# A minibinder and its interface with a DUF433 protein

The target is a bacterial DUF433 domain-containing protein: MRRATSNAYNKLIKLAFEEQKLMFNNSSIISVSPDVMGGTPVFAGTRVPVQTLLDYLKAGESINDFLDGFPTVTREQVIAFLEEAGNNLVSMVA

The starting design is an 87-residue minibinder: SMIEAIDSLLQVFAAVRDVARAIEPAEPGDEPEVLQALERARDILARAVRLMPGRRRVRGMYEATLELIEEWKQAYREYLAAMAAAQ

Modelled complex:
């Protein structure tokens, strides 16, 4: 069995973990756990994936439309996530 | 855009999880399933690199995925040769 002995495999897993941790470093906003949706990032205290918010926004729907559909997510969580993710992306590019 | 970059990173994380789920339990003969997950991850990572060229870890993940594809292609060639020899 060679699954875990590859340097390339270990590098892939390590880099993905580090990038995900950098992006989702505030557990009060976003939760990432193998026990919840197989490690899919969700809004903390909910089972609502962050991806669902992005799907709404990509479709041209508003934050209010999203919150109406997923009332366990708070407006504060959505705004905090977008600000934190945006700041993270800008600081890394700069 | 910021939304496209965030979306791309979420797809990267999901693709890497799928790679791990394919590789961790793999036995000889499972290489096609692993390669399928790796090739999906490669395509997702290629887009992420284009969207975020300054993200060194994203480029590193892409490069590692390319290396894994070659490793697993070679593993599959060896598997098929072994199966043919046992015929």
């Amino acid at each position: 069995m060679r699954r875990a002995t590859s340097n390339a495999y270990n590098k892939l897993i390590k880099l993905a973990f580090e990038e995900q941790k950098l992006m989702f470093n505030n557990s009060s906003i976003i939760s990432v756990s193998p026990d919840v949706m197989g490690g899919t990032p969700v809004f903390a205290g909910t089972r609502v994936p962050v991806q669902t918010l992005l799907d709404y926004l990509k479709a041209g729907e508003s934050i209010n439309d999203f919150l109406d559909g997923f009332p366990t997510v708070t407006r504060e969580q959505v705004i905090a996530f977008l600000e934190e993710a945006g700041n993270n992306l800008v600081s890394m590019v700069a | 855009s910021m939304i496209e970059a965030i979306d791309s990173l979420l797809q990267v994380f999901a693709a890497v999880r799928d790679v791990a789920r394919a590789i961790e339990p793999a036995e000889p003969g499972d290489e096609p399933e692993v390669l399928q997950a790796l090739e999906r991850a490669r395509d997702i990572l290629a887009r992420a690199v284009r969207l975020m060229p300054g993200r060194r870890r994203v480029r590193g993940m892409y490069e590692a995925t390319l290396e894994l594809i070659e490793e697993w292609k070679q593993a599959y060639r060896e598997y098929l040769a072994a199966m043919a020899a046992a015929q």

The binder's helix 1 runs from a nonpolar patch on the target (Met23, Phe24, Leu54, Phe81, Ala85 and Leu89) toward the target's Tyr9. Binder helix 3 lies along target residues Ala8 to Glu19. All structures here, and all judgments of whether binding rises, falls or holds, are computed rather than measured. Mutations always refer to the binder.

## Helix 1 and the surface beneath it

Trial 1, I3V+I6T, is predicted to destabilize the complex. Binder Ile3 rests on target Leu54 and Leu57, whereas valine only grazes the surface. Threonine at position 6 keeps target Met23 and Leu54 but loses Phe81 and Ala85. Both shorter side chains probably leave the patch underfilled, and the starting design remains the running best.

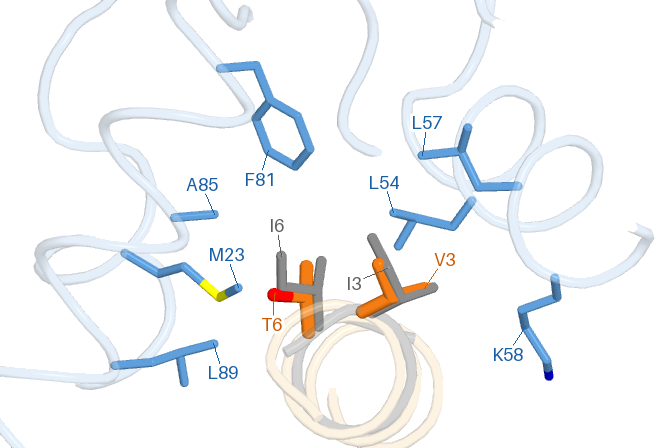
I6T and I3V near target Met23, Leu54, Leu57 and Phe81, with old side chains gray, new ones orange and target residues blue. Throughout, dashed lines are the polar contacts of just the one model drawn; the text counts only contacts that most of the models share.

With L9S+R17S in trial 2, predicted affinity decreases. Binder Ser9 retains target Met23 but no longer reaches Glu19. Binder Arg17 hydrogen-bonds to the backbone of target Gly39, a reach that serine cannot match. Either loss could be responsible.

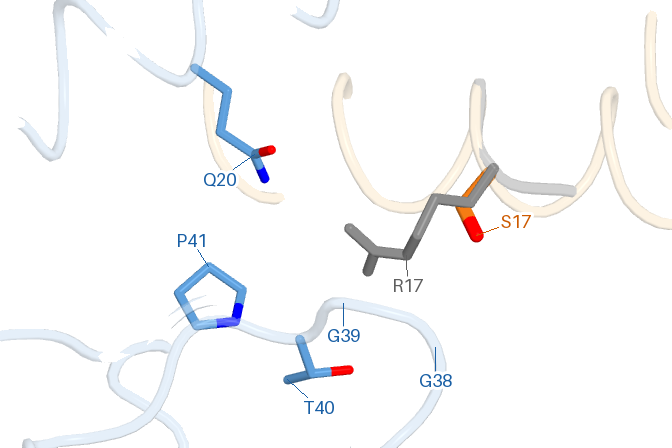
R17S beside target Gly38 and Gly39.

## Around target Glu19

Trial 3, R17T+R57W, is disfavored by the calculation. Threonine also misses the target's Gly39 backbone. Binder Trp57 lies against target Glu19 and Met92, but the salt bridges from binder Arg57 and Arg55 to Glu19 both disappear.

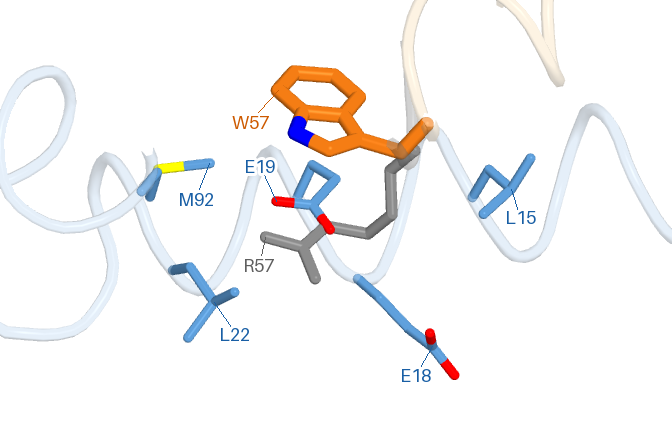
R57W near target Glu19 and Met92.

Trial 4 tests R57W alone, and the design is again predicted to bind more weakly. The same salt bridges vanish, so this mutation is costly even without R17T. Aromatic packing apparently cannot replace a positive charge beside the target's carboxylate.

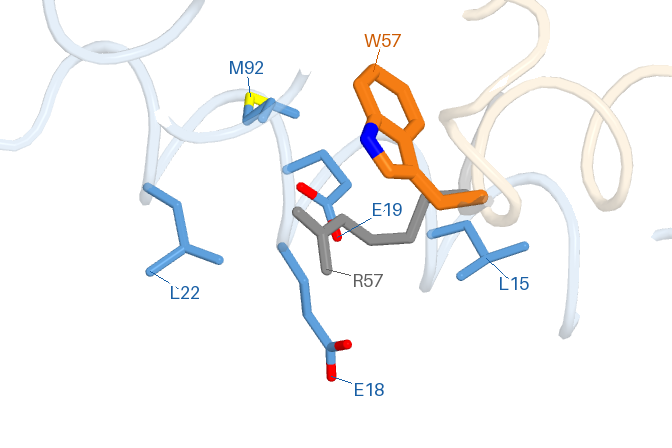
R57W with target Leu15, Glu19 and Met92.

## The margins of the site

L9M+A26L+E67M, in trial 5, leaves predicted affinity about unchanged. Binder Met9 touches target Glu19 and Met23 just as leucine does. Binder Leu26 and Met67 pick up target Arg2 and Ala8, respectively, while binder Glu24 loses its hydrogen bond to target Tyr9. The added packing brings no net gain, and the mutations are dropped.

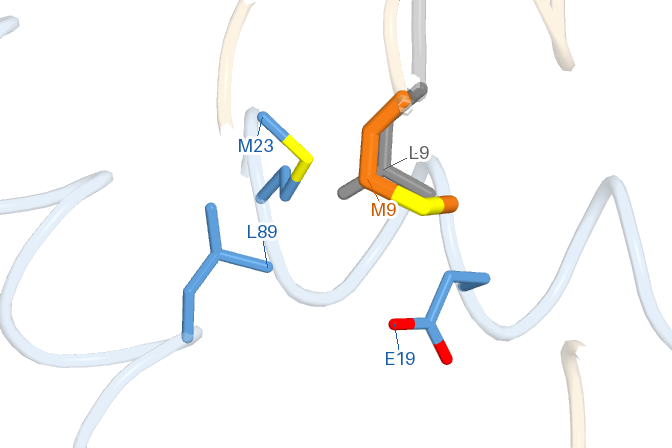
L9M beside target Glu19 and Met23.

The calculation is similarly indifferent to trial 6, S8T+I23V+P25A. Binder positions 8 and 25 have no lasting target contact before or after. Binder Val23 keeps target Tyr9 but loses Arg3, and hydrogen bonds to target Gly38 and Tyr9 lapse nearby. This edge seems tolerant, but the running best is unchanged.

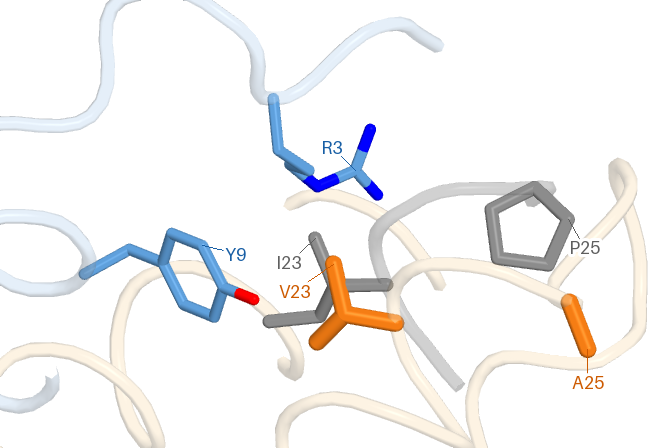
I23V and P25A near target Arg3 and Tyr9.

## The nonpolar patch and its charged neighbors

Trial 7, I6Q+R55F+R57V, is predicted to destabilize the complex greatly. Binder Gln6 keeps only target Ala85, giving up Met23, Leu54 and Phe81. Binder Phe55 and Val57 both touch target Glu19, but neither can pair with its charge. A polar group in the nonpolar patch and the lost salt bridges may both contribute.

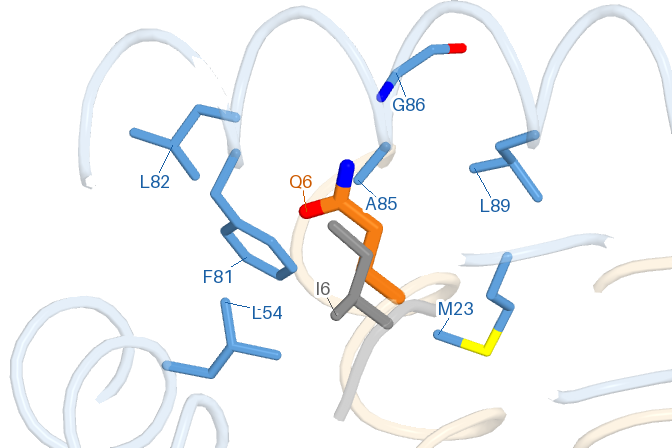
I6Q among target Met23, Leu54, Phe81 and Ala85.

R57K, in trial 8, roughly preserves predicted affinity. Binder Lys57 still lies on target Leu15 and forms a salt bridge with Glu18 in place of Glu19. Set beside the tryptophan result, this suggests that charge matters more here than arginine's particular shape. The running best keeps arginine.

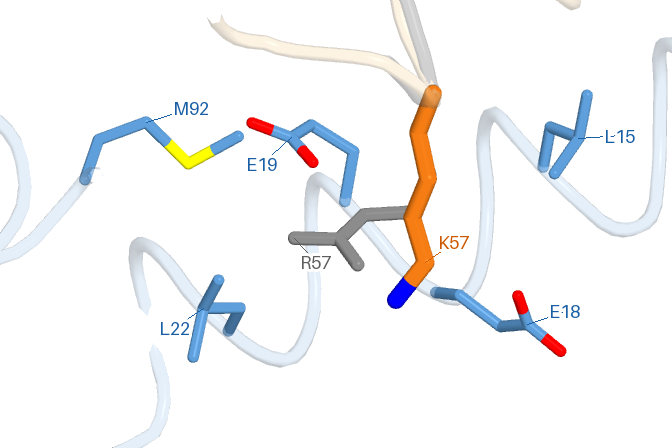
R57K near target Leu15, Glu18 and Glu19.

In trial 9, D7L lowers predicted affinity. Binder Asp7 sits close to the like-charged target Asp55, but it hydrogen-bonds to Gln51 and forms a salt bridge with Lys58. Leucine trades these bonds for packing on target Leu54 and Lys58, and binder Arg17 also loses target Gly39. The position appears to need a hydrogen-bonding side chain.

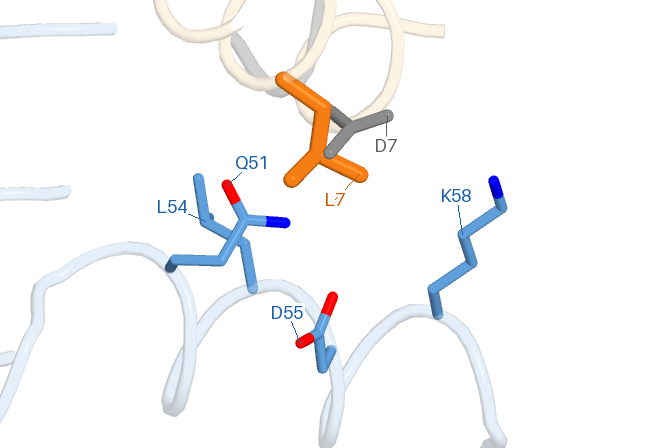
D7L among target Gln51, Leu54, Asp55 and Lys58.

Trial 10, I6L+A20D, is predicted to stabilize the complex. Binder Leu6 keeps target Leu54, Phe81 and Ala85, and exchanges Met23 for Leu89. Where binder Ala20 hardly reaches the target, aspartate lies against Ile13 and hydrogen-bonds to Tyr9, which loses its bond to binder Glu24. Either mutation could supply the gain, and both enter the running best.

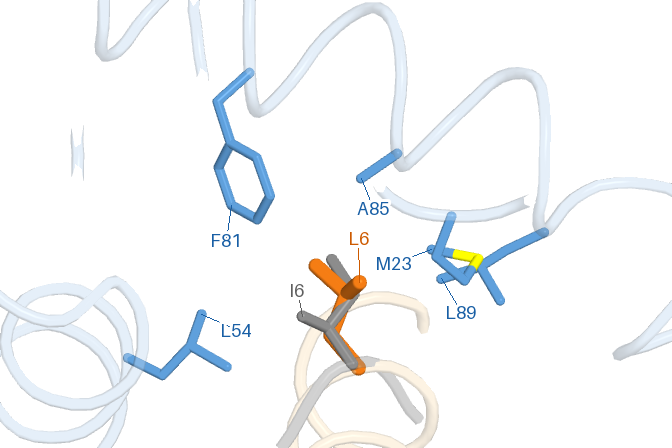
I6L among target Met23, Leu54, Phe81, Ala85 and Leu89.

Adding A5E in trial 11 increases predicted affinity, and it too is carried forward. Like alanine, binder Glu5 rests on target Leu89, with no new polar bond to the target. Binder Arg55 now packs against Leu89 and hydrogen-bonds to its backbone, while binder Leu9 loses target Met23. The benefit may be indirect, since the glutamate's own contacts do not explain it.

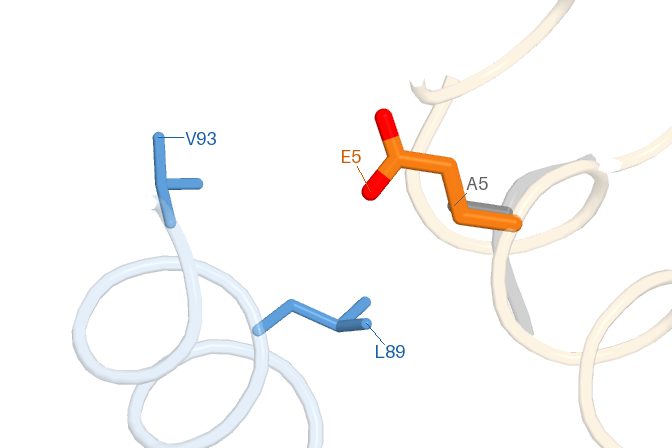
A5E near target Leu89 and Val93.

## Along helix 1 and across to helix 3

Trial 12, L9F+F13N+E24Q, is strongly disfavored by the calculation. Binder Phe13 covers target Glu19, Gln20 and Phe24, whereas asparagine makes only glancing contact. The new binder Phe9 reaches those residues and Met23, yet does not rescue the design. Binder position 24 swaps a backbone hydrogen bond with target Arg3 for a bond to Tyr9, and binder Arg55 loses target Leu89. Removing the ring at position 13 is a plausible cause, though it is not isolated.

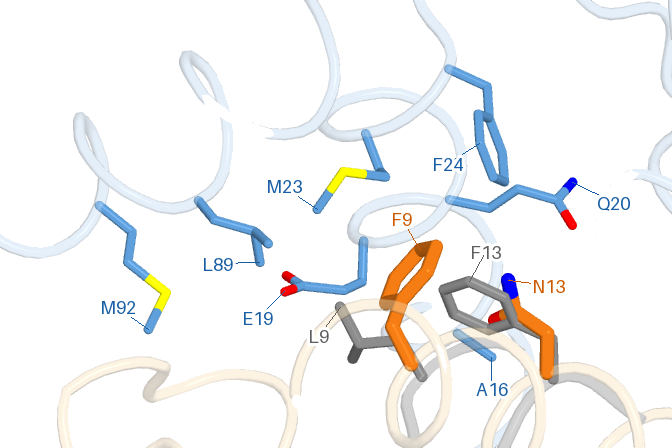
L9F and F13N near target Glu19, Gln20, Met23 and Phe24.

D7S+G60E, in trial 13, makes little difference to predicted binding and is not kept. Binder Ser7 hydrogen-bonds to target Gln51 and Lys58, giving up the salt bridge but also removing the negative charge near Asp55. Unlike leucine, it preserves a polar connection. Binder Glu60, like glycine, only brushes target Lys11 and Leu15.

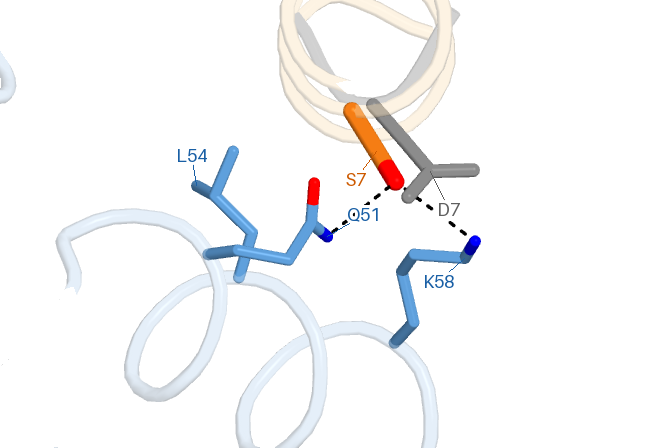
D7S beside target Gln51, Leu54 and Lys58.

With L6I+D20S+E39Y, trial 14 is predicted to bind more weakly. Binder Ile6 loses target Leu89. Binder Ser20 keeps the hydrogen bond to target Tyr9 but loses Ile13, and binder position 39 stays clear of the target. This supports the Leu6 and Asp20 pairing without showing which matters more.

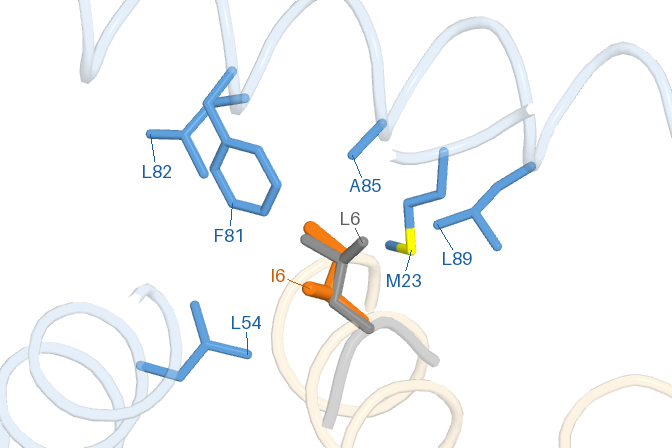
L6I among target Met23, Leu54, Phe81 and Leu89.

Trial 15, D7S+L10V+R57K, is predicted to bind more tightly and becomes the running best. Binder Ser7 again bonds to target Gln51 and Lys58, and binder Lys57 maintains the salt bridge to target Glu19. Binder Val10 keeps target Phe24 and Gln51 but gives up Pro41, Val50 and Leu54, while binder Ile3 gains target Leu54 and Leu57. The smaller valine may let the helix settle differently. Although D7S and R57K are about neutral in earlier settings, L10V is never tested alone, so the credit belongs to the combination.

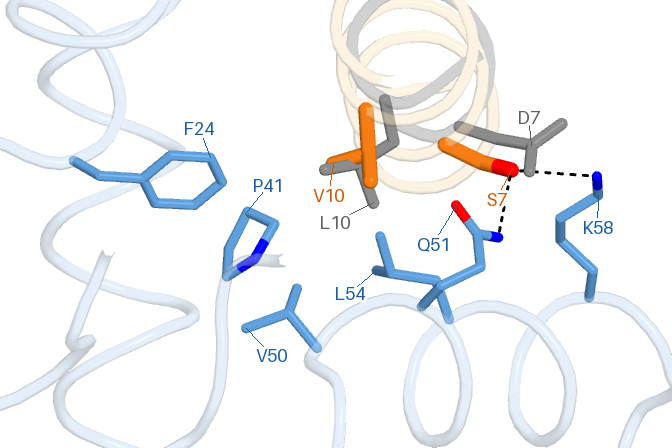
L10V and D7S near target Phe24, Gln51, Leu54 and Lys58.

Trial 16, I3G+E24K+L68N, sharply decreases predicted affinity. The calculation cannot place this binder reliably, so its new contacts are unknown. In the running best, binder Ile3 covers target Leu54, Leu57 and Lys58, binder Leu68 covers target Ala8, Tyr9 and Leu12, and binder Glu24 skims target Arg3. Removing nonpolar packing at both ends of the site probably hurts, as might placing lysine near an arginine.

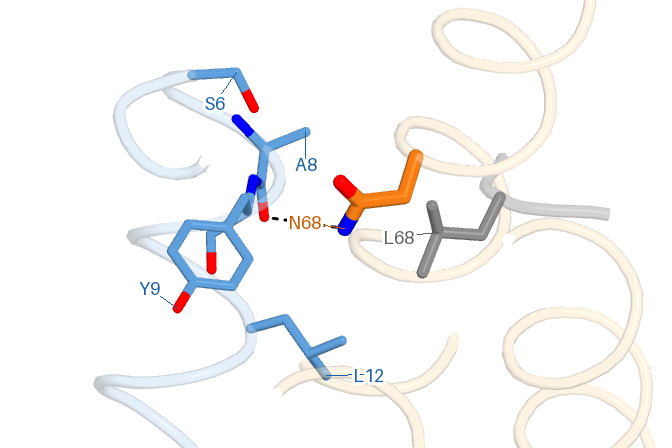
L68N with target Ala8, Tyr9 and Leu12.

## The whole interface

The best design overall comes from trial 15 and carries A5E+I6L+D7S+L10V+A20D+R57K. It is predicted to bind far more tightly than the starting design, with a confidently modelled interface.

Its sequence is: SMIEELSSLVQVFAAVRDVDRAIEPAEPGDEPEVLQALERARDILARAVRLMPGRRKVRGMYEATLELIEEWKQAYREYLAAMAAAQ

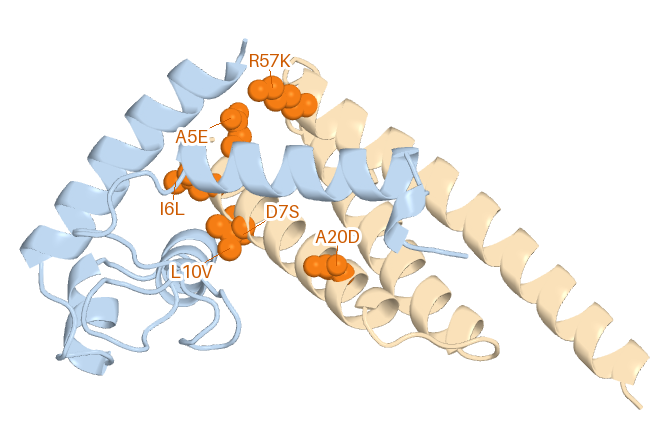
The final complex, with the target pale blue, the binder pale orange and side chains that differ from the start as orange spheres.

The predictions favor substantial nonpolar side chains at binder positions 3 and 6, particularly Leu6, over the patch around target Leu54. They also favor retaining binder Phe13 against target Phe24 and binder Leu68 against target Leu12, though this evidence comes from combined mutations. Valine suffices at binder position 10.

Among the binder's polar positions, the calculations favor serine or aspartate at 7 for target Gln51 and Lys58, arginine at 17 for the target Gly39 backbone, and aspartate at 20 for target Tyr9. Lysine or arginine at 57 suits the target's Glu18 and Glu19, and glutamate at 5 is favored beside target Leu89.

The changes to avoid, by these predictions, are putting small or polar side chains in place of the main nonpolar contacts, and trading the polar bonds at binder positions 7 and 57 for hydrophobic bulk.